# Reshaping a minibinder against CheW

One valine on the chemotaxis protein CheW lay beneath both contact helices of our starting binder, an 81-residue helical miniprotein. The target came from the Bacteroidota/Chlorobiota group. Every structure and change in binding described here was computed, and none was measured.

Target sequence: MEEVVKSSILMNQEGEKSEMMQLVTFELAGEIFGIDILKVQEISPMTKITRVPNAPHYVEGVINLRGKVIPVVDLRKILNLDLKGYDANTRIIVLHIEGKVIGILVDKMSEVIWVNKNSIETNPTQTDSKVSEGYIVGVVNLEDRLVILLDLYKVFNIQAEQKN

Starting binder: MSPEERKERLFKEMQEKFLNVLDFFLDLFGVDDEEGLLELLEVFMEVFEEILEENGIELDEEKREMLKKEFREMLKEYLSQ

Folding the sequences together gives this model.
């Protein structure tokens, strides 16, 4: 069933491509979040993080990723979510946003999904999440779960350039 | 490419990477005091030495201090803009 639905979407993509986007999803403190796959450069398992003592508390430090020095933040601390220690499921999602390369720590990766932009609820009436509405683009209801779509520009206070 | 040319290219790449990390900490985190930025330099040098080792390059202490001085000068120049 799902495979047939995916095939139909692919065959209709030429007429509806501007209405679909692909999300990388992950867990933070038991909640499922999503971000635009176009902002994701790569996903890495935990590696040595070198602390930066005078950085804000949500900055874990920097990593060496194959010769690239990448700052890493704990997204749970930015979003004021409950913290847990690192484990085998912990991942670093490396983002590329407006020329900046930033790693974010997440508790666990989930699936990559296609969503219709029209299905994103931009003003949800029920939010059980502790996450500030200013960091949220909207919410997507998937069959048996809720995905909170993050606004990475707001999370990192990055200005988006106009592209025409 | 000679070993010396490869080493020089790697050093230039690391200088650019330092400026990118510096920009990140200045822009997003507002770390602009000299002490904080010198600590960032020490952290970057630690990671940079790891990258050099991965590329088969070992630094003696004299060369390490020369590179730290060079990055410190880059930091000063960057902040004066």
């Amino acid at each position: 069933m799902e495979e047939v639905v995916k095939s139909s979407i692919l065959m209709n993509q030429e007429g509806e491509k501007s209405e679909m986007m692909q999300l990388v999803t992950f867990e933070l403190a038991g909640e499922i979040f999503g971000i635009d796959i176009l902002k994701v450069q790569e996903i890495s398992p935990m590696t040595k993080i070198t602390r930066v003592p005078n950085a804000p508390h949500y900055v874990e430090g920097v990593i060496n990723l194959r010769g690239k020095v990448i700052p890493v933040v704990d997204l749970r601390k930015i979003l004021n979510l409950d913290l847990k220690g690192y484990d085998a499921n912990t991942r670093i999602i490396v983002l590329h946003i407006e020329g900046k390369v930033i790693g974010i720590l997440v508790d666990k990766m989930s699936e990559v999904i296609w969503v219709n932009k029209n299905s994103i609820e931009t003003n949800p009436t029920q939010t059980d999440s502790k996450v500030s509405e200013g960091y949220i683009v909207g919410v997507v209801n998937l069959e048996d779960r809720l995905v909170i779509l993050l606004d990475l520009y707001k999370v990192f206070n990055i200005q988006a350039e106009q592209k025409n | 490419m000679s070993p010396e040319e490869r080493k020089e290219r790697l050093f230039k790449e690391m200088q650019e990477k330092f400026l990118n990390v510096l920009d990140f900490f200045l822009d997003l985190f507002g770390v602009d005091d000299e002490e904080g930025l010198l600590e960032l330099l020490e952290v970057f040098m630690e990671v940079f030495e790891e990258i050099l080792e991965e590329n088969g390059i070992e630094l003696d202490e004299e060369k390490r201090e020369m590179l730290k001085k060079e990055f410190r000068e880059m930091l000063k120049e960057y902040l004066s803009q």

That valine was the target's V69. Binder helix 1 ran past it to a hydrophobic patch around P71 and I102, edged by K100, while helix 2 covered the target's V52, T50 and N64. We compare each step with the template, the best design up to that point.

## D27A/E54R

D27A/E54R underperformed the starting design in silico. The binder's D27 had formed a salt bridge with the target's K100, and its E54 had hydrogen-bonded to N64. Removing both acids left no reliable pose, so their separate roles stayed unresolved.

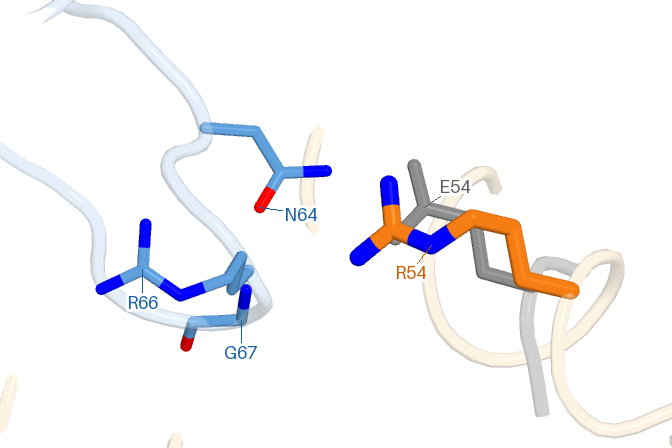
E54R near the target's N64, R66 and G67, laid onto the earlier pose, with the old side chain gray, the new orange and target residues blue. Throughout, dashed lines are the polar contacts of just the one model drawn; the description keeps to bonds found in a majority of the models.

## V47N

Affinity was expected to fall with V47N, in helix 2. The valine had rested against the target's T50, N64 and V69, and the variant could not be placed confidently. An amide was probably too polar for that spot.

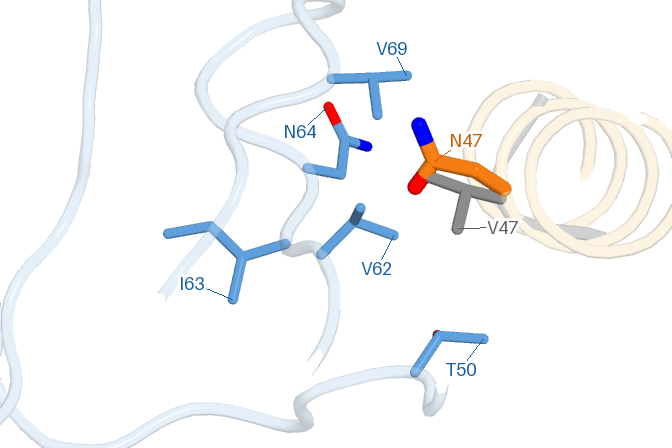
V47N beside the target's T50, N64 and V69.

## K17L/V47L/I51T

K17L/V47L/I51T also underperformed in silico. These positions had covered the target's T50, N64 and G67 through V69. With no dependable pose, we could not single out a cause.

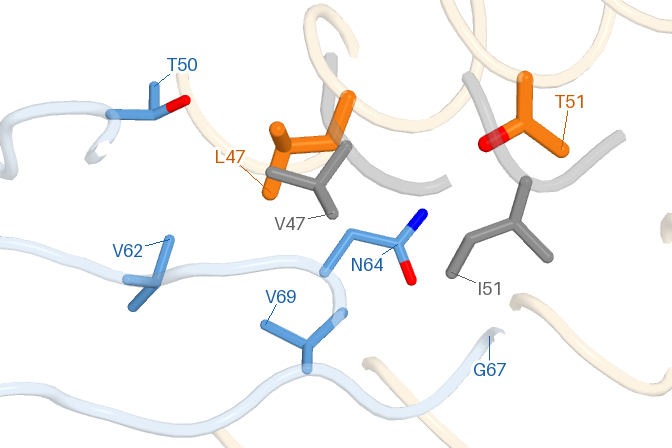
V47L and I51T with the target's T50, N64, G67 and V69.

## K17S

K17S, in helix 1, was expected to enhance affinity greatly, and became the template. The lysine had leaned on the target's G67 and K68. Serine instead touched V69 and hydrogen-bonded to its backbone, while the binder's M14 reached V69 and its N20 bonded to the backbone of V101. A short hydroxyl side chain plausibly let the helix settle against the target's main chain.

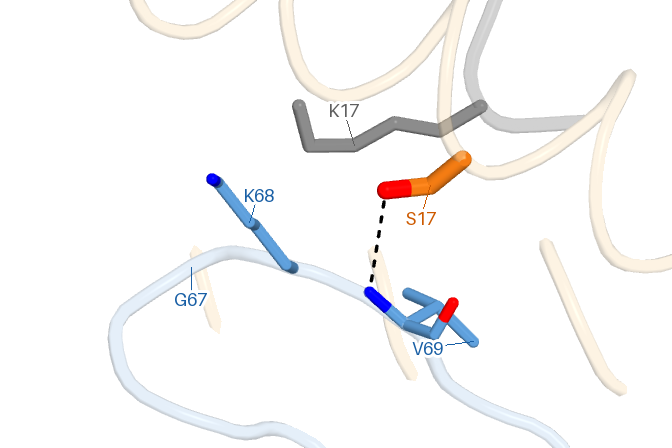
K17S next to the target's G67, K68 and V69.

## F25H

The prediction for F25H was reduced affinity. Phenylalanine had lain against the target's V52, A55 and V59, whereas histidine made no lasting contact, and the binder's M14 and V21 left V69. This greasy patch seemed to reject a polar ring.

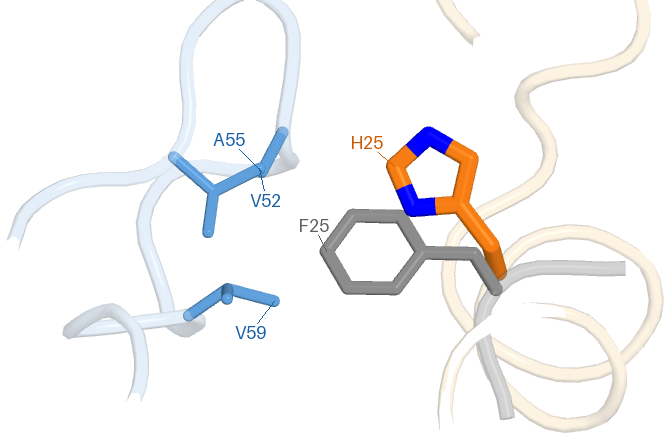
F25H facing the target's V52, A55 and V59.

## L28M/V43A/I51V

L28M/V43A/I51V outperformed the template in silico and replaced it. Leucine 28 had only grazed the target's I102 and F156; methionine settled against F156, and its backbone hydrogen-bonded to Y58. In helix 2, A43 kept the target's V52 but gave up T50, and V51 retained N64 and G67. A flexible methionine beside a trimmed helix 2 may have improved the fit, though no substitution was tested alone.

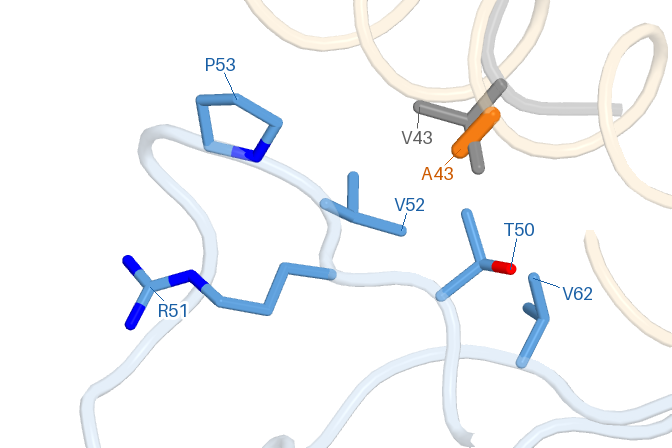
V43A near the target's T50, V52 and P53.

## F25I/E39D

A large loss of affinity was predicted for F25I/E39D. Isoleucine touched the target's V59 in place of V52, and the binder's N20 and F24 lost their packing on V101. Aspartate kept the glutamate's contacts with the target's P53 and N54, so suspicion fell, without proof, on the missing ring.

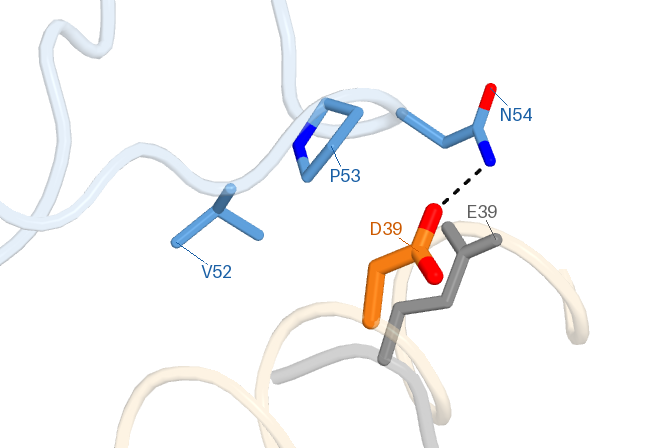
E39D alongside the target's V52, P53 and N54.

## F24L/M28I/F29D

F24L/M28I/F29D underperformed badly in silico. L24 held the target's P71 and I102 but lost K100, V101 and I158, while I28 stayed on F156. The binder's F29 had spread across P56, Y58, V59, P71, V73 and I102; aspartate merely touched P56 and hydrogen-bonded to Y58. Putting a charge on that hydrophobic surface was a likely cost.

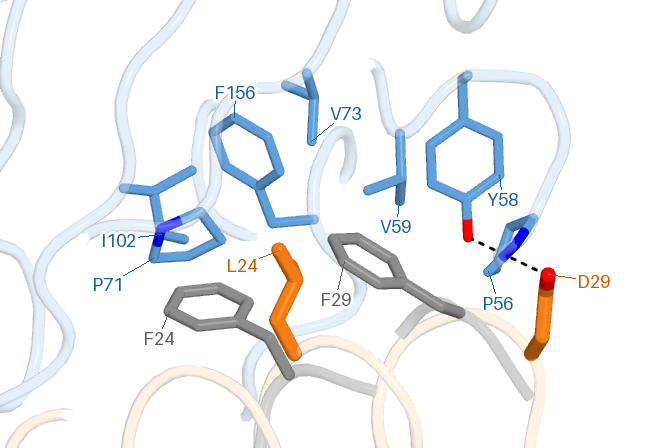
F24L and F29D among the target's Y58, V59, P71 and I102.

## F24W/F29Y/F44Y

Affinity was expected to drop sharply with F24W/F29Y/F44Y. Tryptophan added the target's F156 and a bond to the V101 backbone, Y29 lost P71 and I102, and Y44 remained on V69. Elsewhere, the binder's S17 lost its hydrogen bond to V69, and D23 its salt bridge to K100. The larger rings may have pushed helix 1 out of place.

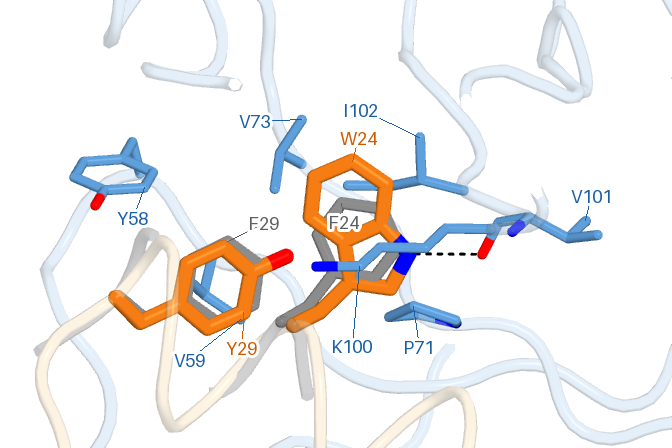
F24W and F29Y with the target's Y58, P71, V101 and I102.

## F44E/E46Q/V51F

F44E/E46Q/V51F, all in helix 2, underperformed in silico. E44 still met the target's V69, but now set a charge against a hydrocarbon, which may have been costly. Q46 only brushed K48 and T50, and F51 added R66 to the valine's contacts with N64 and G67.

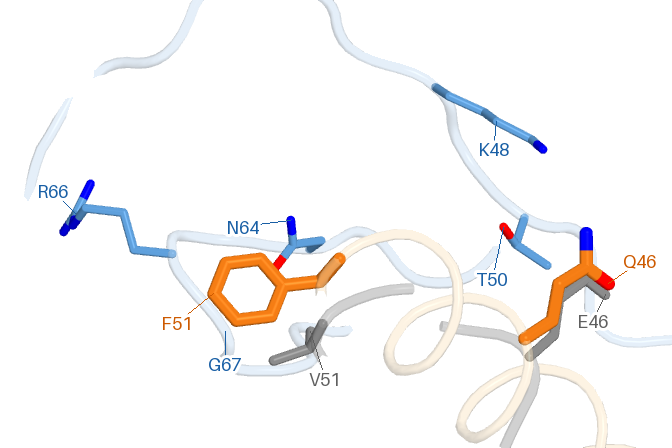
V51F and E46Q near the target's K48, T50, N64 and R66.

## F24V/G36L

F24V/G36L was expected to enhance affinity, and we carried it forward as the template. Valine kept the target's P71, K100 and I102 while releasing V101 and I158. Glycine 36 had made no steady contact, but leucine reached the target's N54 and A55. The binder's D27 and M28 also packed against K100. Either the new leucine contact or reduced crowding in helix 1 could explain the gain.

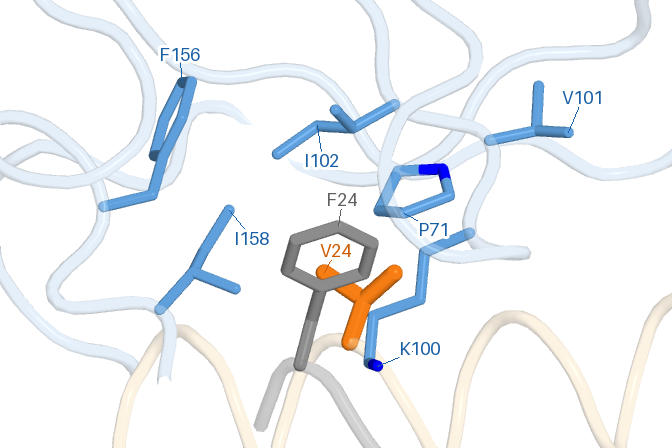
F24V beside the target's P71, K100 and I102.

## F29M

F29M alone was predicted to reduce affinity. Methionine kept the target's Y58 and V59 but lost V73 and I102. A flexible chain apparently could not cover the patch as the phenyl ring had.

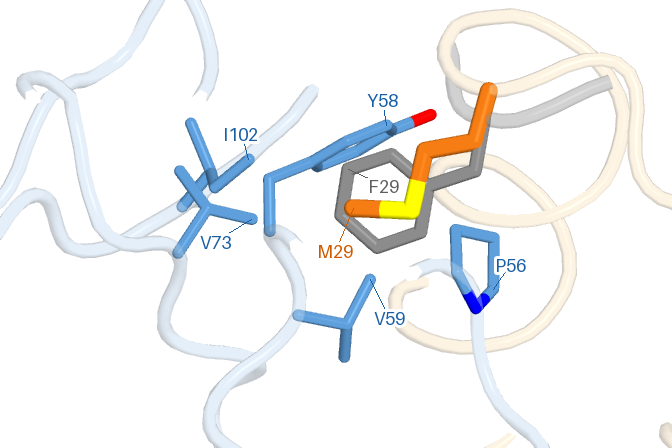
F29M with the target's Y58, V59, V73 and I102.

## D23Y/L40E/E54Q

In silico, D23Y/L40E/E54Q underperformed, and the pose shifted. Y23 scarcely reached the target's K100, and Q54 bonded to T50 instead of N64. E40 abandoned the leucine's contact with V52, and the binder's L36 and E39 left the neighboring loop residues. A charge facing V52 may have loosened that end.

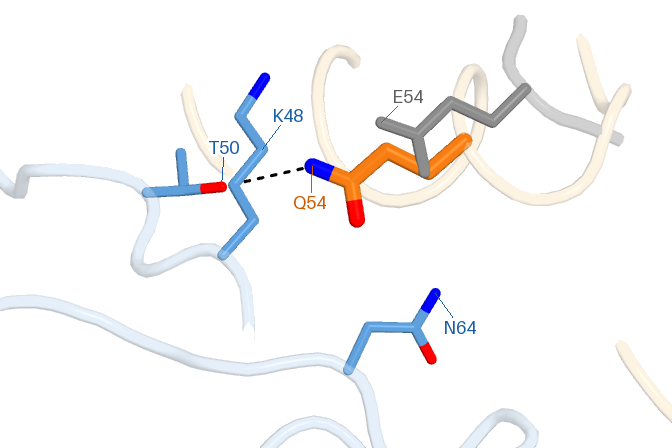
E54Q near the target's K48, T50 and N64, with the old binder laid onto the new pose.

## D23N/E39T/V47Y

D23N/E39T/V47Y was expected to reduce affinity substantially. N23 only skimmed the target's K100, and T39 stayed on P53. Tyrosine hydrogen-bonded to T50 and the V62 backbone, but the binder lost its E50 salt bridge to K48 and its E54 bond to N64. The ring was perhaps too bulky for the valine's place.

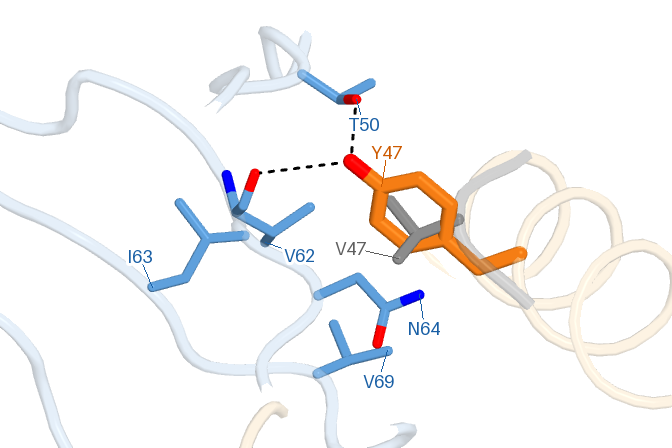
V47Y among the target's T50, V62, N64 and V69.

## F29M/E39N/E77D

F29M/E39N/E77D underperformed the template in silico. M29 touched only the target's P56, losing the phenylalanine's whole patch, which probably mattered most. N39 added a hydrogen bond to the P53 backbone, and position 77, in helix 3, had no steady contact before or after.

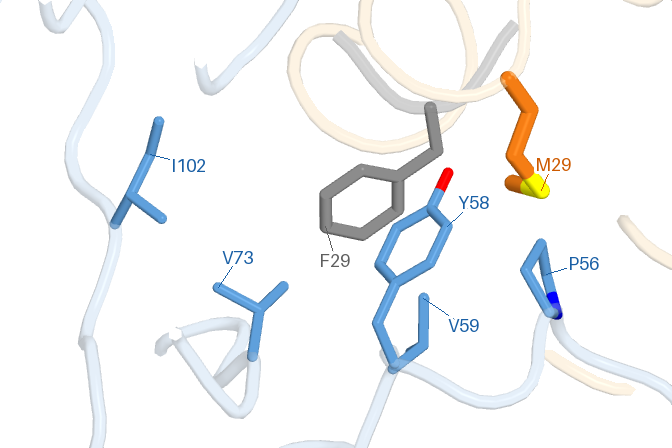
F29M near the target's P56, Y58 and V59.

## F29M/E39N

Reduced affinity was also predicted for F29M/E39N. Methionine again lacked the target's V73 and I102, and asparagine again bonded to the P53 backbone. That bond evidently did not make up for the ring.

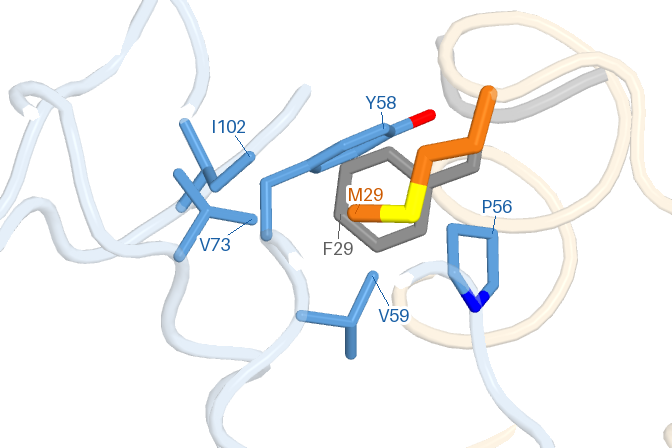
F29M facing the target's Y58, V59, V73 and I102.

## M14Y/M28N/L36E

M14Y/M28N/L36E underperformed by a wide margin in silico. Y14 lost the methionine's hold on the target's G67, K68 and V69. N28 traded packing on I102, F156 and I158 for hydrogen bonds to K100 and the F156 backbone, and E36 hardly reached the target's N54. Hydrophobic contact had thinned across the interface, plausibly by more than the polar bonds could repay.

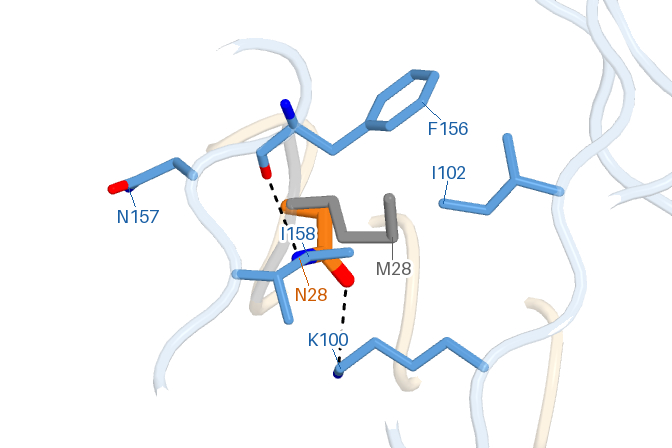
M28N with the target's K100, I102, F156 and I158.

## What CheW asks of a binder

The best design combined K17S, L28M/V43A/I51V and F24V/G36L. It had a confidently modelled interface and far outperformed the start in silico.

Final binder: MSPEERKERLFKEMQESFLNVLDVFLDMFGVDDEELLLELLEAFMEVFEEVLEENGIELDEEKREMLKKEFREMLKEYLSQ

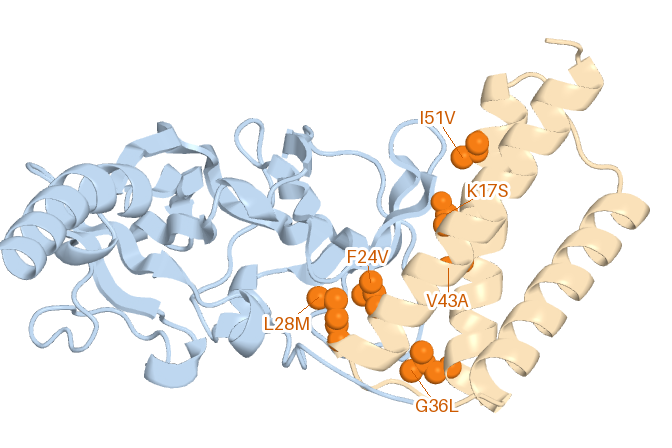
The final complex, with the target pale blue, the binder pale orange and side chains that differ from the start as orange spheres.

The predictions favored a hydrophobic center with polar contacts at its edges. Single substitutions gave the firmest lessons: serine at binder position 17 to meet the target's V69 backbone, phenylalanine at 25 against V52 and V59, phenylalanine at 29 across Y58, V59, V73 and I102, and valine at 47 between T50, N64 and V69.

Grouped substitutions suggested, less firmly, methionines at 14 and 28, compact side chains at 24, 43 and 51, leucines at 36 and 40, and phenylalanine at 44. The favored design also kept acids at 27, 46, 50 and 54, facing the target's K100, K48 and N64.

The predictions argued against charged or polar residues on the hydrophobic patches, against replacing either central phenylalanine, and tentatively against extra bulk at 24 or 47. New hydrogen bonds were no guarantee of better predicted affinity when they displaced existing contacts.